A protein surface that mixes charged, polar and oily groups poses a problem of compensation: a binder must cover the nonpolar atoms while replacing the hydrogen bonds that the polar ones made with water. Here the surface belonged to an addiction module antidote protein of the HigA family, from Nitrosomonadaceae, and the binder was an 83-residue minibinder.

Target sequence, possibly a single domain: MITKDNRRNLISHPGEILKGEFLEPLGISVYALANAIGVPRTRLNDIVLKRRGISADTALRLARFFDMTPNYWLNLQTHYDLVMAETEPENTLAKVLTLKDIKKEAVHA

Starting binder: DDEELRRRARRSPRIRAILGDRFEPIRARRRRLPDGVDRYSFVARVGGRLVALLIYSTESYPIAFGNVSESTAERLAAAILAL

Predicted complex (target, then binder):
């Protein structure tokens, strides 16, 4: 069963997927990938160490290298960000007003 | 066991119906996560492009992410889970 707590623990950072499902099985080093796609090694190293997300620029470069659309990487990143934000302890999302809430205050507020 | 999963995917009529006759699975992996959830990673070459799908198998229904439409991802995930 996937619950709020389970979702946070089960979600994969896109860098983990890049490393574990692409680089390692294909025998491609971070150094070789960085050279091939024309980005600093530190950018990719931070991504695989889960310290940096995949930007649109990086997603486009990975998409070209792996012969895929960039949406694979961007969808993974978006889902990761959403789960992390939704499951953040102490978030104030419950305090966010809805459109219905503010229509009671009339348009003159 | 990954190699066997990849071979089954290659021979699956359901996957062929979704991806066409010219698909070649490059990888199909299953990893058991904590709490009994399985994560599948599927990558296939379809003509001149790659199709990739990441699937979390739950008790209720799978959650899938990939570079295909939502309806294609749902159909493909169901086919992969049936292997």
């Amino acid at each position: 069963m996937i619950t709020k707590d389970n979702r946070r623990n089960l979600i994969s950072h896109p860098g983990e997927i890049l490393k574990g499902e692409f680089l390692e099985p294909l025998g491609i080093s971070v150094y070789a990938l960085a050279n091939a796609i024309g980005v600093p090694r530190t950018r990719l190293n931070d991504i695989v160490l889960k310290r940096r997300g995949i930007s649109a620029d990086t997603a486009l470069r990975l998409a070209r290298f792996f012969d895929m659309t960039p949406n694979y990487w961007l969808n993974l990143q978006t889902h990761y960000d959403l789960v992390m934000a939704e499951t953040e302890p102490e978030n104030t999302l419950a305090k966010v007003l809805t459109l219905k809430d503010i229509k009671k205050e009339a348009v003159h507020a | 066991d990954d190699e066997e999963l990849r071979r089954r995917a290659r021979r699956s009529p359901r996957i062929r119906a979704i991806l066409g006759d010219r698909f070649e699975p490059i990888r199909a992996r299953r990893r058991r996560l904590p709490d009994g959830v399985d994560r599948y990673s599927f990558v296939a070459r379809v003509g001149g492009r790659l199709v990739a799908l990441l699937i979390y198998s739950t008790e209720s229904y799978p959650i899938a992410f990939g570079n295909v439409s939502e309806s294609t991802a749902e159909r493909l995930a169901a086919a992969i889970l049936a292997l």

All structures, and all gains, losses and ties described here, were computed rather than measured. Each step edited the best design so far, called the parent. Residues belong to the binder unless assigned to the target.

Step 1 made the edit Arg39→Lys in the second strand. The starting design had no reliable placement on the target, so the arginine had no assignable contacts. When the edit was applied, predicted binding stayed about the same, and the parent was kept. The variant could not be placed reliably either, so this exchange of positive side chains revealed little.

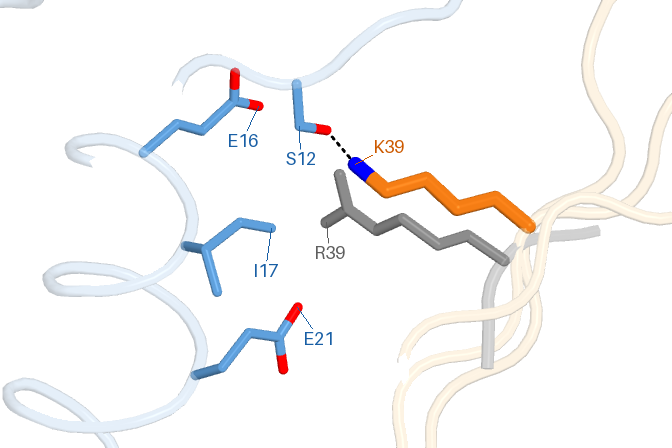
Arg39→Lys is shown with target Ser12, Glu16, Ile17 and Glu21, the old side chain in gray, the new in orange and target residues in blue. The close-ups each come from a single predicted structure, whose polar contacts are dashed; a bond that most other predictions lack is treated as absent in the text.

Step 2 tried Leu50→Ile in the third strand, where the leucine likewise had no known partner. Against the parent, the variant was computed to be far better, and it became the new parent. The binder now had a well-defined position, with Ile50 against target Met68. Isoleucine branches at its β-carbon and favors extended backbone, so it may have steadied the strand, although this contact alone hardly explained so large a gain.

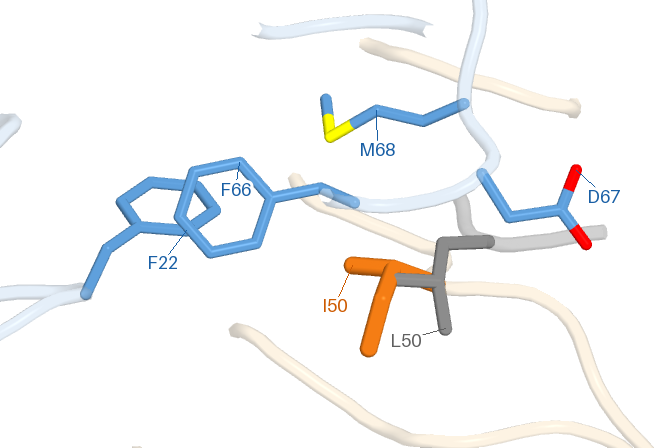
Leu50→Ile is shown with target Phe22, Phe66, Asp67 and Met68.

Step 3 made the same exchange farther along the strand, Leu53→Ile, at a residue that grazed target Tyr72. The model left the interface about as strong as before, and the edit was not kept. Isoleucine also just brushed the ring, which suggested a peripheral position indifferent to the choice of isomer.

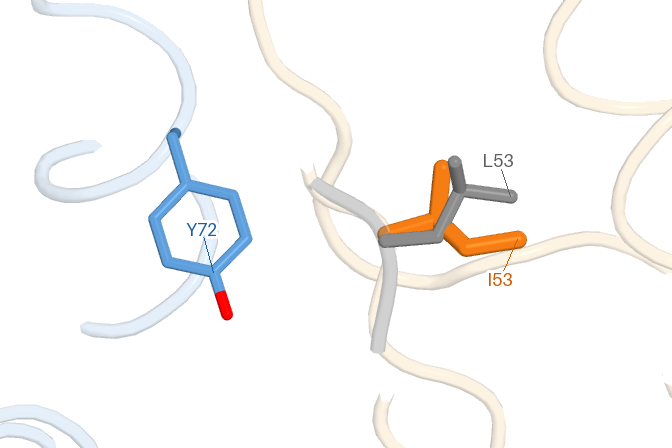
Leu53→Ile is shown with target Tyr72.

Step 4 combined Arg29→Lys, Asp35→Ser, Ile50→Val and Tyr56→Trp. Arg29 had formed a salt bridge with target Glu21 and a hydrogen bond to the backbone of target Gly20. Asp35 had hydrogen-bonded to target Asn6, Tyr56 to the backbone of target Ser12, and Ile50 had rested on target Met68. With these edits, predicted binding weakened sharply and the parent stayed. No dependable placement remained. Altered hydrogen-bonding groups might have been responsible, but no edit could be singled out.

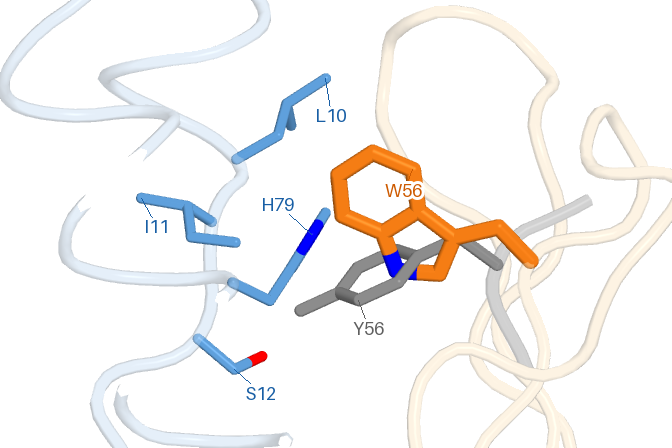
Tyr56→Trp is shown with target Leu10, Ile11, Ser12 and His79.

Step 5 introduced Arg29→Leu, Leu33→Arg, Leu53→Val and Glu59→Tyr. Arg29 had engaged target Gly20 and Glu21, Leu33 had covered target Leu10, Leu53 had skimmed target Tyr72, and Glu59 had lacked a steady partner. The variant was computed to be far worse than the parent and was dropped. Arg33 kept the packing on target Leu10 and bonded to its backbone, Tyr59 reached target His79, and Val53 changed little. Leu29, however, only grazed target Glu21, so the lost charge pairing plausibly outweighed the additions.

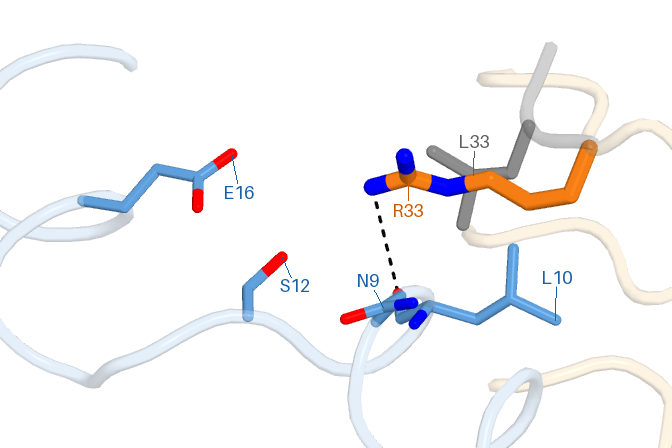
Leu33→Arg is shown with target Asn9, Leu10, Ser12 and Glu16.

Step 6 tested Arg39→Phe alone. In the parent, this arginine bridged target Glu16 and Glu21, hydrogen-bonded to target Ser12 and lay against target Ile17. The model indicated a weaker interface, and the edit was rejected. Phenylalanine preserved only the nonpolar contact, and Arg31 also lost its salt bridge to target Glu16. The ring probably left the acidic groups without adequate partners.

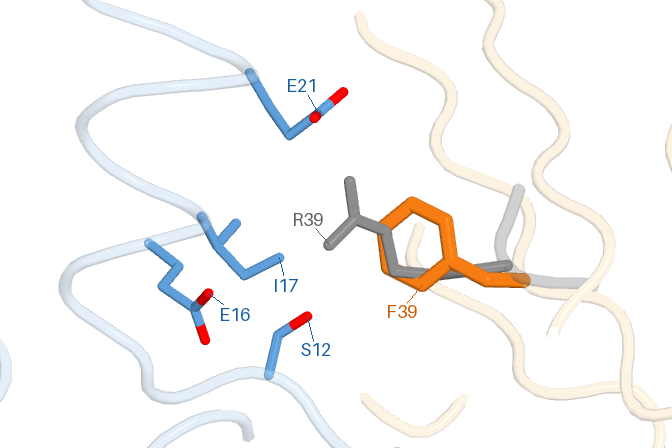
Arg39→Phe is shown with target Ser12, Glu16, Ile17 and Glu21.

Step 7 brought together Val37→Thr, Arg49→Asn, Ala52→Tyr and Thr58→Trp. Val37 had lightly touched target Ile2 and Leu10, and Arg49 target Asp67. Ala52 had sat against target Phe22 and Tyr72, and Thr58 against target Ile2. Once the edits were applied, binding was expected to weaken, so the parent remained. Thr37 and Asn49 made no steady contact. Tyr52 additionally reached target Met68 and the backbone of target Phe66, and Trp58 reached target Leu10, but Ile26 came away from target Pro25 and Leu26. The larger rings may have shifted the binder.

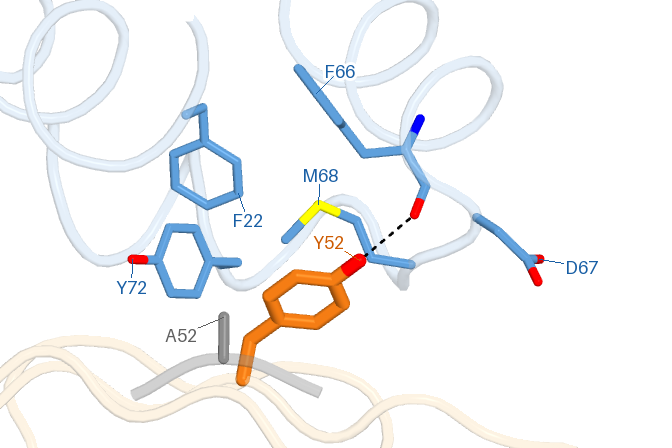
Ala52→Tyr is shown with target Phe22, Phe66, Asp67, Met68 and Tyr72.

Step 8 applied Leu54→Ile, Tyr56→Ile, Ile63→Phe and Phe65→His. Leu54 had nestled against target Ile17 and Leu76, Tyr56 had bonded to target Ser12, Ile63 had met target His79, and Phe65 had brushed target Thr69 and Tyr72. The computed result fell far below the parent and was discarded. The binder could no longer be placed with confidence, perhaps because reshaping neighboring strands spoiled their fit.

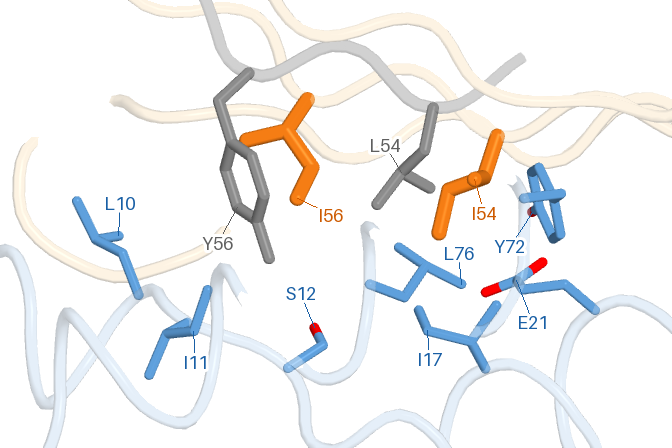
Leu54→Ile and Tyr56→Ile are shown with target Leu10, Ile11, Ser12, Ile17, Glu21, Tyr72 and Leu76.

Step 9 comprised Arg31→Lys, Asp35→Gln, Leu53→Ala and Phe65→Ile. Arg31 had paired with target Glu16 and Asp35 with target Asn6, while the other two had lain at the edge of target Tyr72. In the model the interface weakened greatly, and the parent stood. Ala53 packed against target Tyr72 and Ile65 grazed it, but Lys31 found no steady partner and Gln35 merely brushed target Met1. Arg29 and Arg39 also lost their salt bridges to target Glu21, suggesting that the charged network had come apart.

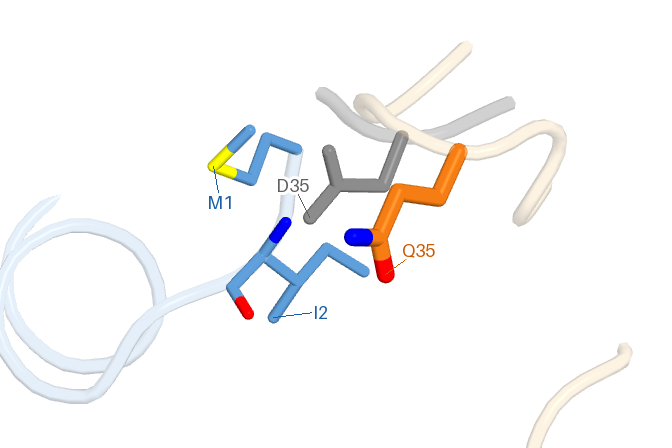
Asp35→Gln is shown with target Met1 and Ile2, the old binder laid onto the new pose.

Step 10 joined Arg27→Gln, Pro34→Lys, Glu59→Ser and Gly66→Ser. Arg27 had contacted target Gly20, Glu21 and Pro25, and Pro34 target Leu10. Glu59 had no steady contact, and Gly66 had only skirted target Met68, Thr69 and Tyr72. When these edits were applied, predicted binding strengthened, and all four passed into the new parent. Gln27 replaced a salt bridge to target Glu21 with a hydrogen bond, while Lys34 and Ser59 touched little or nothing. Ser66 hydrogen-bonded to target Thr69 and packed against target Met68 and Tyr72, and Ile50 gained a backbone hydrogen bond with target Asp67. Closer fit along this target loop was a likely cause, though Ser66 was never tested alone.

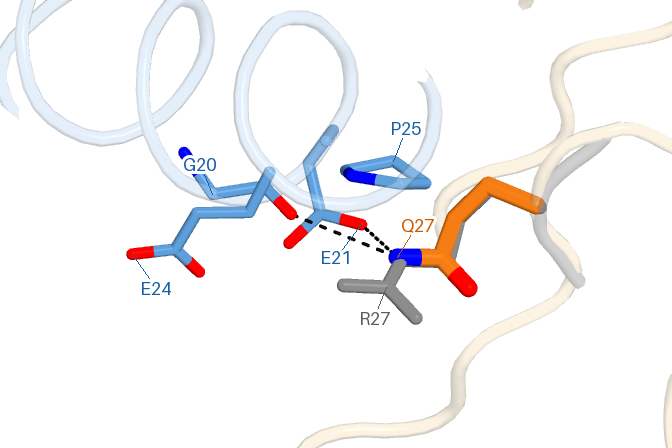
Arg27→Gln is shown with target Gly20, Glu21, Glu24 and Pro25.

Step 11 made Leu33→Asn, Leu54→Lys, Ser66→Lys and Asn67→Thr. The leucines had covered target Leu10, Ile17 and Leu76, while Ser66 had bonded to target Thr69 and Asn67 to the backbone of target Asp67. Relative to the parent, the prediction was much worse, and the variant was set aside. It had no reliable placement. Pressing polar or charged groups against oily surface probably cost hydration with little return.

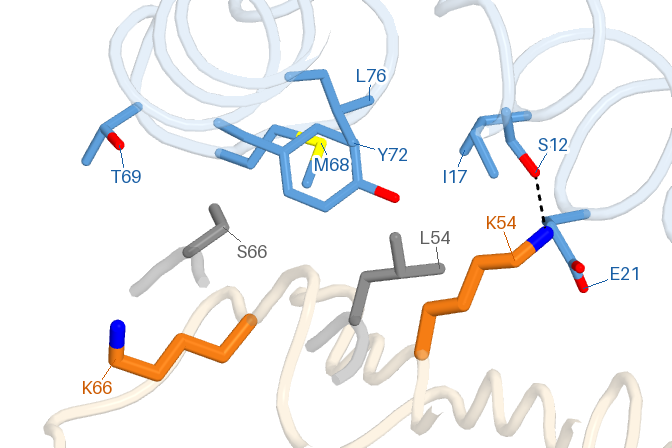
Leu54→Lys and Ser66→Lys are shown with target Ser12, Ile17, Glu21, Met68, Thr69, Tyr72 and Leu76.

Step 12 tried Leu33→Met, Leu53→Glu, Ala64→Asn and Phe65→Ile. Leu33 had lain on target Leu10, and Ala64 close against target Tyr72 and Leu76. Leu53 and Phe65 had been marginal contacts near target Tyr72. The model pointed to a far weaker interface, leaving the parent in place. No convincing arrangement emerged, possibly because an amide and an acid suited this largely nonpolar patch poorly.

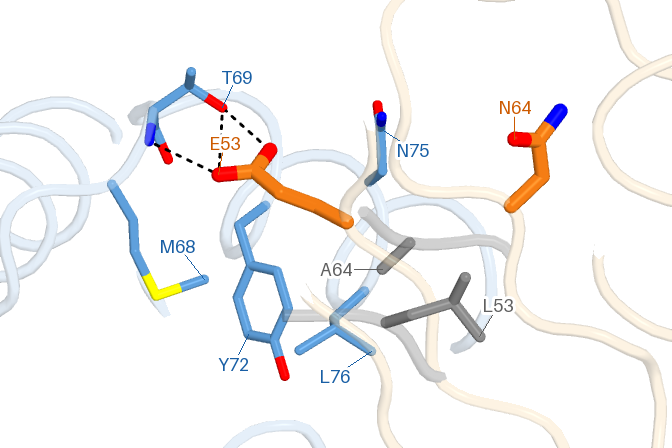
Ala64→Asn and Leu53→Glu are shown with target Met68, Thr69, Tyr72, Asn75 and Leu76.

Step 13 combined Ile26→Asp, Lys34→Leu, Tyr56→Leu and Ser66→Leu. Ile26 had packed against target Pro25 and Leu26, and Lys34 had grazed target Leu10. Tyr56 had contacted target Ile11 and bonded to target Ser12, and Ser66 had bonded to target Thr69. With these changes, binding was expected to fall steeply, and none was retained. The binder's position became uncertain. Removing the hydroxyls and putting charge against nonpolar surface were both plausible causes.

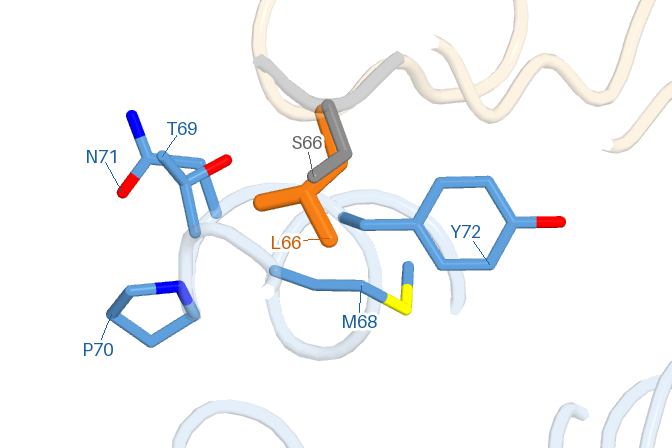
Ser66→Leu is shown with target Met68, Thr69, Pro70, Asn71 and Tyr72, the variant laid onto the earlier design's pose.

Step 14 introduced Arg29→His, Val43→Asp, Ile50→Val and Tyr56→Phe. The original residues had met, respectively, target Gly20 and Glu21, Phe22, Asp67 and Met68, and Ile11 and Ser12. The variant was computed to be far poorer than the parent and was abandoned. Val50 kept its backbone hydrogen bond, and Arg45 gained a salt bridge to target Asp67. However, His29 offered target Glu21 only a hydrogen bond, Phe56 lost target Ser12, and Asp43 set a carboxylate against target Phe22. Any of these might have contributed.

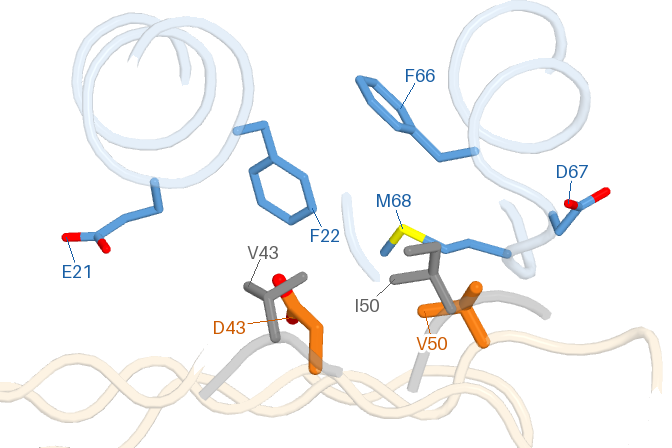
Ile50→Val and Val43→Asp are shown with target Glu21, Phe22, Phe66, Asp67 and Met68.

Step 15 made the single reversion Gln27→Arg, at a residue that hydrogen-bonded to target Gly20 and Glu21 and touched target Pro25. The modelled interface stayed about as strong, and glutamine was retained. Arginine restored the salt bridge to target Glu21, while Tyr56 lost its bond to the side chain of target Ser12. Either long hydrogen-bond donor apparently served, implying that the gain in step 10 came mainly from the other edits.

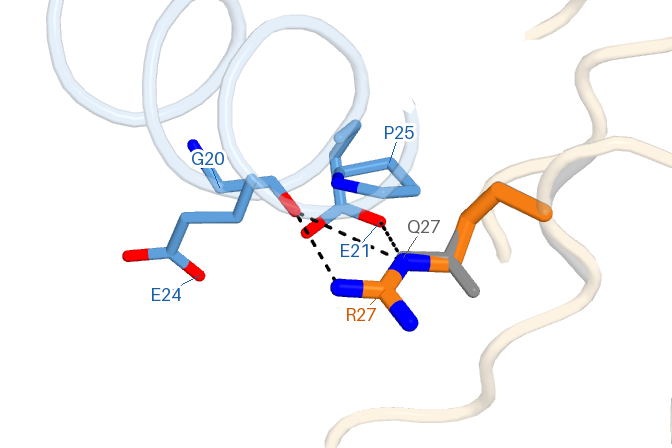
Gln27→Arg is shown with target Gly20, Glu21, Glu24 and Pro25.

Step 16 applied Ile26→Asn, Asp35→Tyr, Leu54→Tyr and Asn67→His. Ile26 had covered target Pro25 and Leu26, and Leu54 target Ile17 and Leu76. Asp35 and Asn67 had bonded to target Asn6 and Asp67, respectively. After these edits, predicted binding was far weaker, and the parent was kept. Tyr35 and His67 added packing and Tyr54 bonded to target Ser12, but Asn26 scarcely reached the target. Arg39 lost target Glu16 and Ile17, and Gln27 lost target Gly20, suggesting that the added bulk disturbed established contacts.

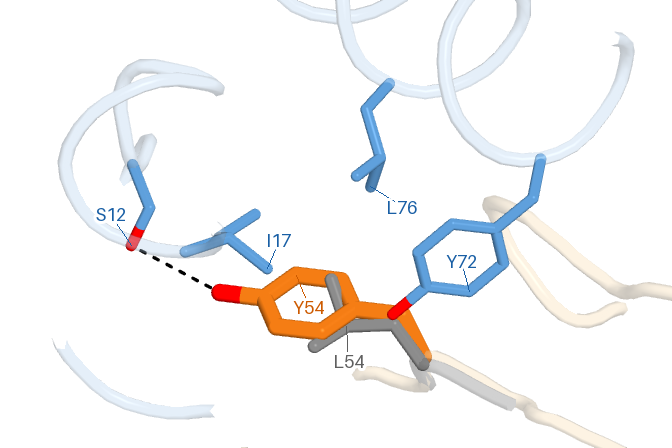
Leu54→Tyr is shown with target Ser12, Ile17, Tyr72 and Leu76.

Step 17 made Arg39→Asp, Val43→Ala, Leu54→Asp and Asn67→Ala. Arg39 had bridged target Glu16 and Glu21, Val43 had touched target Phe22, Leu54 had covered target Ile17 and Leu76, and Asn67 had bonded to target Asp67. Against the parent, the computed outcome was far worse, and the edits were declined. No credible placement survived. Asp39 probably repelled the glutamates, and Asp54 would have buried a charge against hydrocarbon.

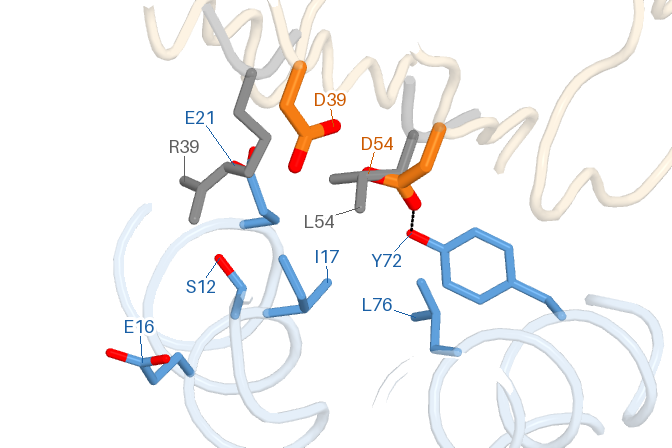
Leu54→Asp and Arg39→Asp are shown with target Ser12, Glu16, Ile17, Glu21, Tyr72 and Leu76.

The best design was therefore that of step 10, carrying Leu50→Ile, Arg27→Gln, Pro34→Lys, Glu59→Ser and Gly66→Ser. It had a confidently modelled interface and was predicted to bind far better than the start.

Final binder: DDEELRRRARRSPRIRAILGDRFEPIQARRRRLKDGVDRYSFVARVGGRIVALLIYSTSSYPIAFSNVSESTAERLAAAILAL

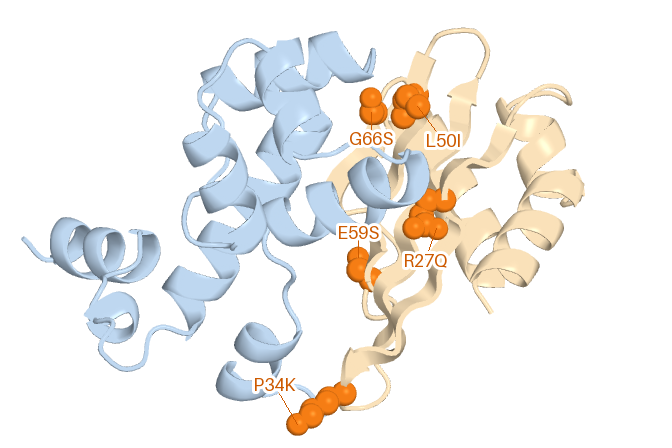
The whole final complex is shown with the target in pale blue, the binder in pale orange and side chains that differ from the start as orange spheres.

The predictions favored a binder whose strands matched each patch of the target. Target Glu16 and Glu21 were best met by arginines at 29, 31 and 39, with glutamine or arginine at 27. The nonpolar surface favored aliphatic residues: Ile26 at target Pro25 and Leu26, Leu33 at target Leu10, Val43 at target Phe22, Leu54 at target Ile17 and Leu76, and small Ala52 and Ala64 at target Tyr72. The target loop from Asp67 to Thr69 suited Ile50, Ser66 and Asn67, while Tyr56 and Asp35 supplied hydrogen bonds to target Ser12 and Asn6.

The predictions disfavored removing those arginines or hydroxyls, placing charge on nonpolar patches, and adding bulk that gained contacts at the expense of existing ones. Single edits most directly supported isoleucine over leucine at 50 and arginine over phenylalanine at 39; most other preferences were inferred from modelled contacts and grouped edits.